A phenylalanine on a short, alanine-rich helix is the landmark of this site on a YlxR family protein from Tepidiforma. Its ring lies among mostly nonpolar neighbors, with an arginine from another helix off to one side. The binder is an antibody Fv, changed here one substitution at a time. All the structures and binding outcomes that follow come from computation, and none has been measured.

Target: MRLVRAPDGHVRIDPTGRAAGRGAYLHPYRECWEKALRGGTIKHALKVTPAVDDLEALRAFGLALPAKEGDCV

Starting Fv: VH: EVQLQQSGAELVKPGASVKLSCTASGFTITNTFMHWVKQRPEQGLEWIGRIFPSVGDTRYDPKFQGKATITADTSSNSAYLQVSSLTSEDTAVYYCARNNTSIGVASYWGQGTSVTVSS VL: DIQMTQTTSSLSASLGDRVTISCRASQDVSTYLNWYQQKPDGTVKLLIYYASKLQSGVPSRFSGSGSGTDYSLTISNLEQEDVATYFCQQNYGEPLTFGGGTKLEIK

Structure prediction before any mutation:
């Protein structure tokens, strides 16, 4: 799943991969999303501290993803 | 108070399509998963799929791929289910449900919409 | 797909009884297992999530237990309002799947 820092500075989920902005890829599994949200992975990859509302949307999305068997990176 | 209000019962002919609606009040659907679930008479519950409206991300049970289409409209705070090429197998009650964003589980359910496919 | 099996399709019990409804998953679902109640009028409510956590507003006479592939819902001190069909549901993986349901009647 691609995440993007849009031109307005917001971090969004980009399922088509076509949104404008700096992108990074995150495995679409619950544990991988939880790990990325706790660490600095998103901040480092996108060169931005995500807004609080963007983080809340990312958490809500991640909690409903399938559980992961195996490696996140 | 969170409520999901579903559209009314449908009586439709084989081969047609139907579009069911689910309108939320007491919360916005924008950043939450909305699910659709089918229940045939005297049978159990089947998950059709889900949508995350702000992203437009959808996922379907493969059994419903090409049969069901899930959409959402954040401006009307509504999710929709379209079922195409209707047959008697599509006669069912259809539920919408919304995740509780704190636990990631469908916690809020609509009242169900009865769809009857008859010749 | 993860199959959820409730081998008991119906059961009958008396007011005040303690009943246990079983659910088996075709693979380990790591406590990503939920219980739903469907009343005769079609109303669906979440009772238990994550195998054992009680949903807000649900009476404490409902409890869930289990791990791995084997899970159960226990209803203590049965009341008339507990007449319903009970479904287990896994959210470990997609597609999300339900057990076939266990219909509870009061005799």

Numbering runs sequentially along each chain and follows no antibody scheme. Binder residues carry a VH or VL label, and unlabeled residues belong to the target.

The landmark is F61. In the starting model, VH F33, VH F52 and VH D57 gather around it, while VH N31 and VH T101 meet A57 and A60 on the same helix. VH V55 reaches over to I13 and P15. The light chain covers the arginine, R30, and the loop from P66 to E69. This design is the current lead until a mutant improves on it.

The first mutant, VH V55A, is expected to enhance affinity. Valine at this CDR-H2 position rests against I13 and P15, and alanine keeps both partners despite losing two methyl groups. Nearby, VH D57 gains a contact with P15. The smaller side chain may let the loop settle closer to the target. The mutant becomes the current lead.

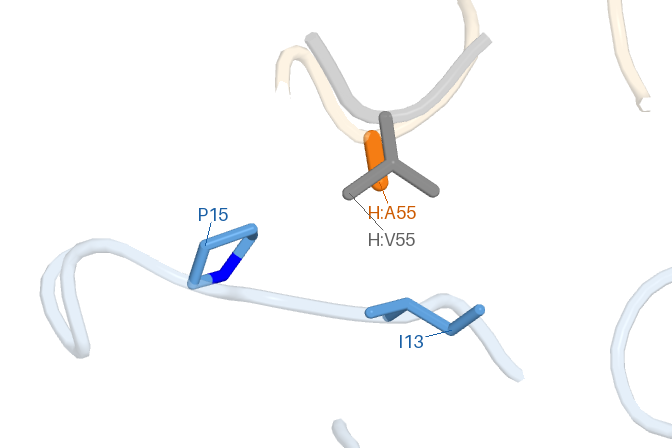
VH V55A beside I13 and P15, with the old side chain in gray, the new one in orange and target residues in blue. Dashes in these pictures mark polar contacts in a single prediction; the discussion ignores those that don't recur across predictions.

VH A55L is predicted to bind much worse. The model cannot place this mutant reliably, so there are no new contacts to compare with those alanine makes to I13 and P15. Still, alanine, valine and leucine fall in order of size, which suggests a nonpolar spot with little room. Alanine stays.

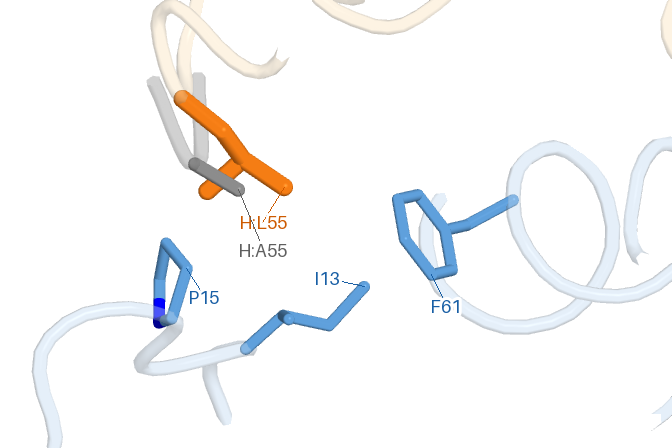
VH A55L with target residues I13, P15 and F61.

In CDR-L1, VL Y32T is expected to reduce affinity sharply. The tyrosine lies against R30 and A67, and an aromatic face is a good general partner for arginine's long chain and flat, charged tip. Threonine keeps a hydroxyl but is probably too short to span the two residues. That is an inference, since the mutant's placement is uncertain, and the lead keeps its tyrosine.

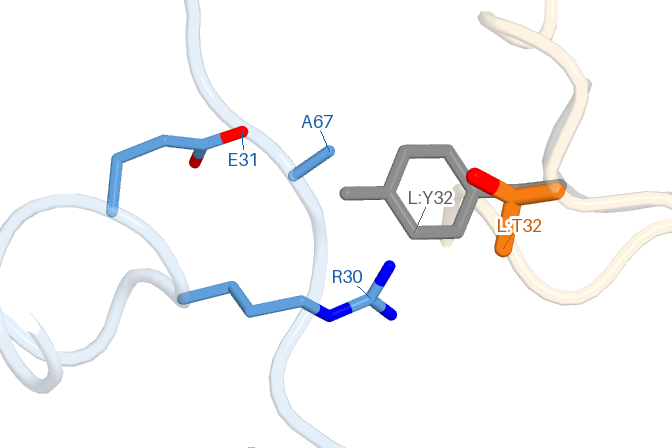
VL Y32T, overlaid on the lead's pose, with R30, E31 and A67.

VH F52Y is predicted to be harmful. The phenylalanine, in CDR-H2, sits against A60 and F61, and tyrosine differs from it only by a hydroxyl. No dependable complex emerges, but a polar tip could be hard to accommodate here, because it needs both space and a hydrogen-bond partner. The substitution is dropped.

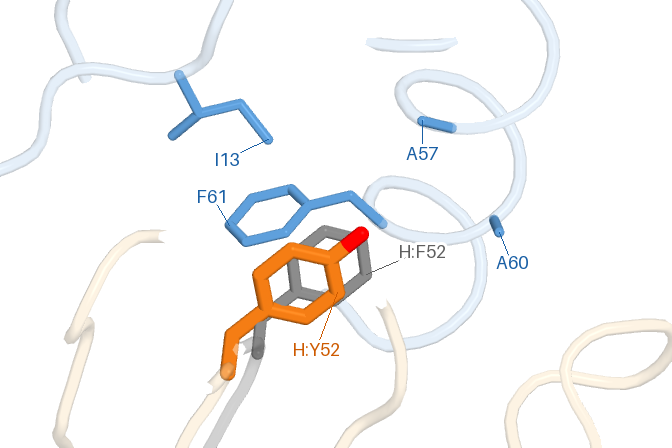
VH F52Y among I13, A57, A60 and F61.

At the same position, VH F52L is predicted to bind far worse than the lead. Leucine is nonpolar but lacks the broad, flat surface that phenylalanine offers A60 and F61. Its binding geometry is also unresolved. Since tyrosine costs less than leucine, the ring seems to matter most, preferably with nothing added to it. VH F52 remains.

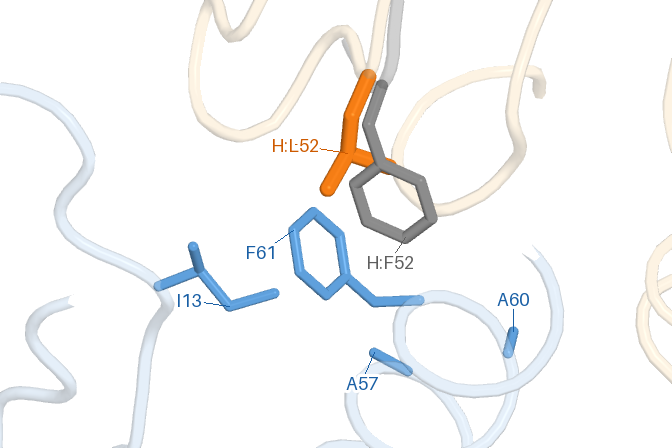
VH F52L among I13, A57, A60 and F61.

Moving to CDR-H3, VH G104L is expected to cause a large drop in affinity. The glycine only grazes L63 and A64, which can look like an invitation to fill a gap. But glycine can also mark a place where there is no room for a side chain, or where the backbone bends in a way other residues resist. Without a trustworthy model of the mutant, either is possible. The lead is unchanged.

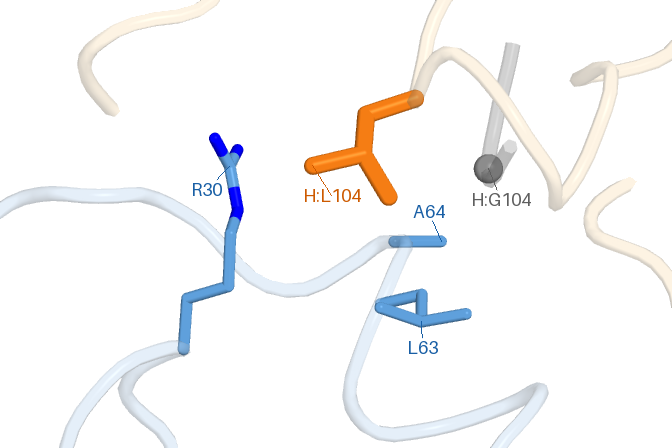
VH G104L near R30, L63 and A64.

Next door, VH I103R is predicted to be very harmful. The isoleucine makes only glancing contact with L63, and the arginine mutant has no well-defined position on the target. Losing so slight a contact does not explain the result. The isoleucine may help shape CDR-H3, or a positive charge may be unwelcome here, and the substitution is set aside.

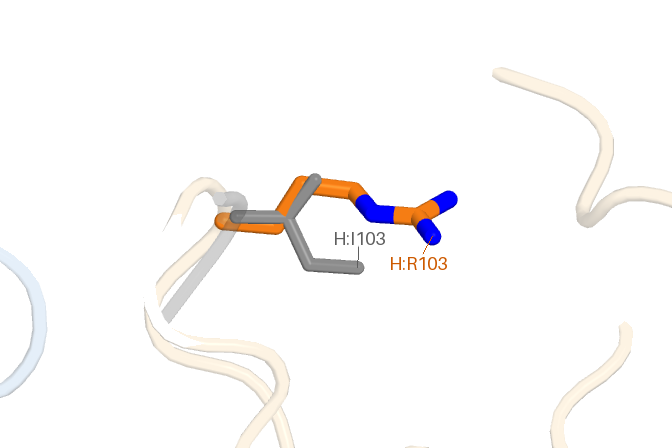
VH I103R overlaid on the lead's pose, with no target residue close enough to be drawn.

For VL N91Y, in CDR-L3, the prediction is much worse binding. The asparagine hydrogen-bonds to R30 through its backbone, an interaction that tyrosine could in principle keep. However, a backbone bond depends on where the loop sits, and a bulky ring might displace the loop or crowd R30. The modelled complex is too uncertain to say, and asparagine is retained.

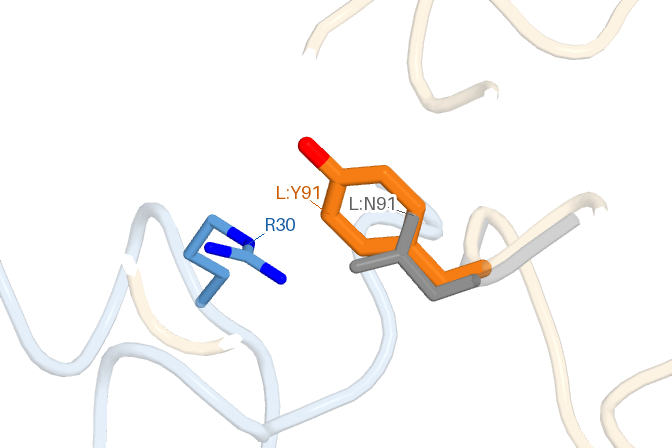
VL N91Y next to R30.

Farther along that loop, VL E94D is expected to enhance affinity. In the current lead, glutamate brushes A64 and P66, whereas aspartate, one methylene shorter, brushes only P66. With no new interaction in sight, the contacts do not account for the gain. Perhaps the shorter acid fits this edge of the interface more easily. It joins VH A55 in the current lead.

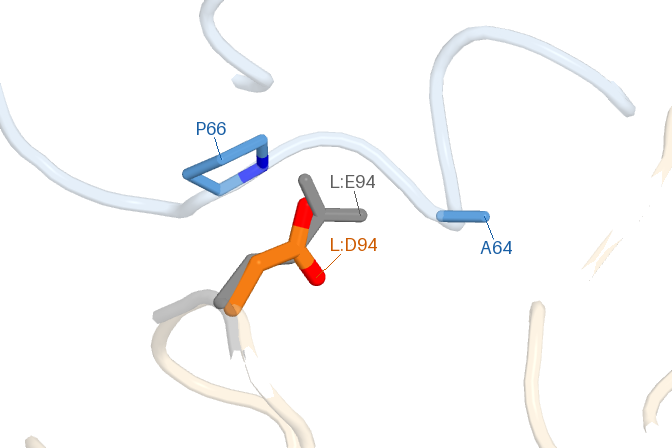
VL E94D beside A64 and P66.

VL Y32R is predicted to bind far worse. Arginine has the length that threonine lacks, but it would replace the ring lying against R30 and A67 with a flexible chain and put a positive charge near R30. The model finds no convincing arrangement for it. Repulsion may contribute, though the feature shared with the threonine mutant is the missing ring. Tyrosine stays.

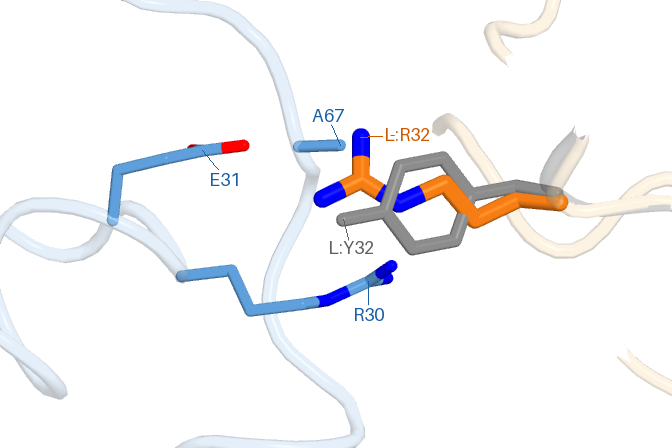
VL Y32R, overlaid on the lead's pose, with R30, E31 and A67.

Back in CDR-H2, VH D57Y is predicted to be helpful. Aspartate lies against P15 and F61, neither of which has a side chain that can pair with its charge. Tyrosine keeps both contacts and extends to M1. Methionine, proline and phenylalanine all make good neighbors for an aromatic ring, so the gain plausibly comes from matching a nonpolar patch and covering more of it. The current lead now carries VH A55, VH Y57 and VL D94.

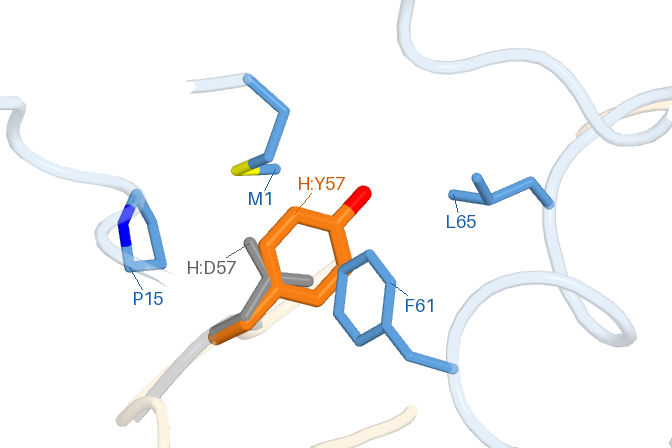
VH D57Y with M1, P15, F61 and L65.

VH F33L, in CDR-H1, is expected to reduce affinity greatly. Phenylalanine here touches both F61 and A64, while leucine holds on to A64 and loses F61. The missing contact with the target's ring is the likely cost. As at VH 52, leucine appears to be a poor stand-in for an aromatic side chain, and phenylalanine is kept.

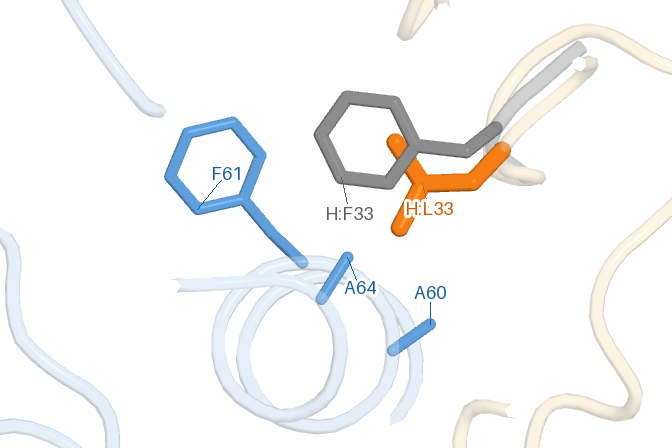
VH F33L facing A60, F61 and A64.

VH Y57W is predicted to be harmless, with affinity about the same as the lead's. Tryptophan meets M1, P15 and F61, just as tyrosine does. The position seems to have room for either ring, but the larger one finds no additional partner. With nothing gained, tyrosine stays in the lead.

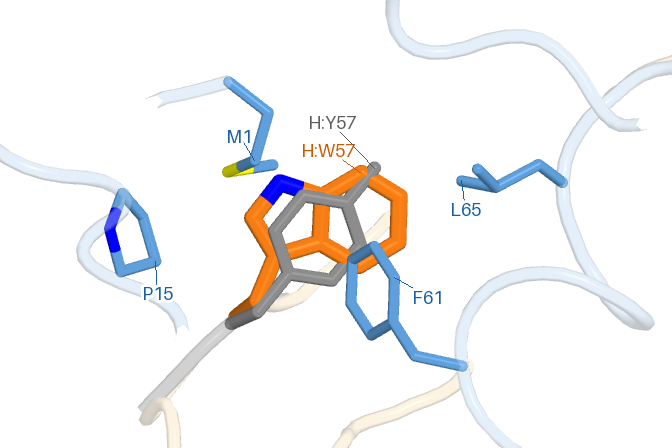
VH Y57W with M1, P15, F61 and L65.

VL Y32A is predicted to be strongly harmful. Alanine loses R30 and keeps only a faint contact with A67. The effects spread: VL N91 loses its backbone hydrogen bond to R30, and VH R50 loses the one it makes in the lead to the backbone of A64. VL Y50 now touches and hydrogen-bonds to R30, and VL Y92 meets K68, but these additions evidently do not compensate. Together with the threonine and arginine mutants, this suggests that the tyrosine both covers R30 and steadies the interface around it. The lead keeps VL Y32.

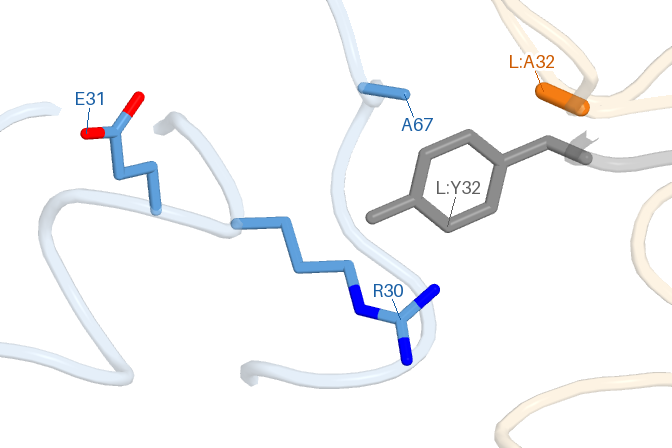
VL Y32A with R30, E31 and A67.

VL D94V is expected to bind much worse. In the current lead, aspartate sits snugly against P66. Valine might seem a natural partner for proline, yet it makes only marginal contact, and the Fv shifts on the target. Given that aspartate also outperforms glutamate, this position may favor a side chain that is both short and polar, possibly for the sake of the loop's shape. Aspartate remains.

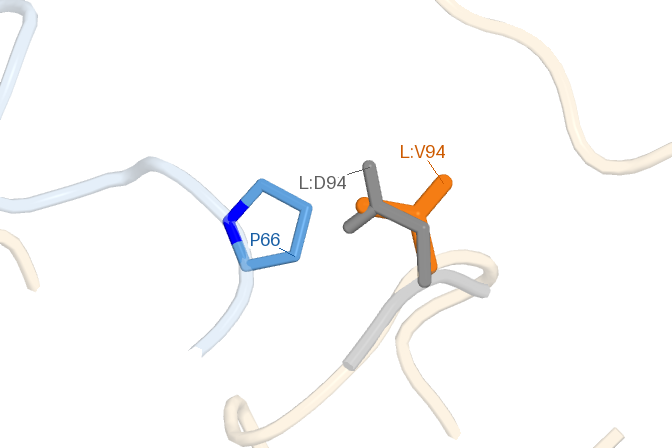
VL D94V beside P66.

With VH G104T, a large loss of affinity is predicted. Where glycine skims L63 and A64, threonine presses against L63 and R30 and no longer touches A64. Closer contact is therefore no guarantee of a better design. Both leucine and the smaller threonine fare badly here, which points to a need for glycine's minimal size or its backbone freedom. The substitution is not kept.

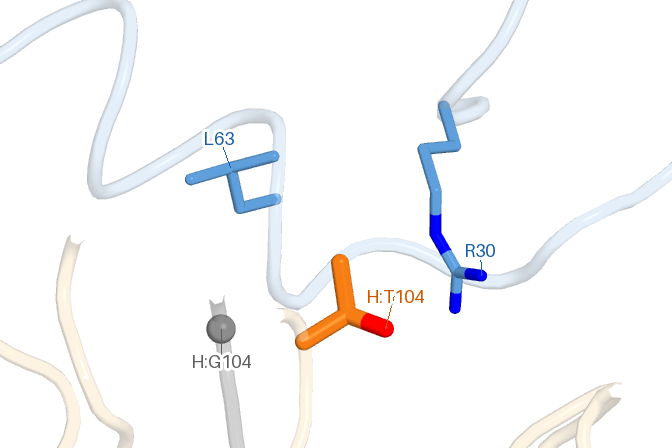
VH G104T with R30 and L63.

The best design overall combines VH V55A, VH D57Y and VL E94D. It is predicted to bind far better than the starting Fv, although its modelled interface carries only moderate confidence.

Final Fv: VH: EVQLQQSGAELVKPGASVKLSCTASGFTITNTFMHWVKQRPEQGLEWIGRIFPSAGYTRYDPKFQGKATITADTSSNSAYLQVSSLTSEDTAVYYCARNNTSIGVASYWGQGTSVTVSS VL: DIQMTQTTSSLSASLGDRVTISCRASQDVSTYLNWYQQKPDGTVKLLIYYASKLQSGVPSRFSGSGSGTDYSLTISNLEQEDVATYFCQQNYGDPLTFGGGTKLEIK

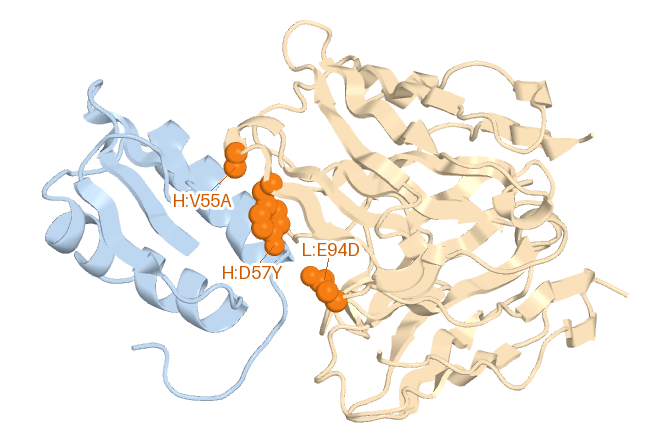
The whole final complex, with the target in pale blue, the binder in pale orange and the side chains that differ from the start as orange spheres.

For this target, the predictions favor aromatic rings around F61: phenylalanine at VH 33 and VH 52, and tyrosine or tryptophan at VH 57, where the ring also covers M1 and P15. On the light chain, they favor tyrosine at VL 32, against R30 and A67. Between and beside these rings, they favor small residues, with alanine at VH 55 against I13 and P15, glycine at VH 104 near L63 and A64, and aspartate at VL 94 beside P66.

The final model also has hydrogen bonds from VH R50 to the A64 backbone, from the VL N91 backbone to R30, and between the backbones of VL Y92 and A67. These look worth preserving, though no mutant tests VH R50 or VL Y92 directly.

The predictions argue against replacing the rings at VH 33, VH 52 or VL 32 with nonaromatic side chains, and against adding a hydroxyl at VH 52. They also disfavor extra bulk at VH 55, VH 104 or VL 91, arginine in place of isoleucine at VH 103, and valine at VL 94.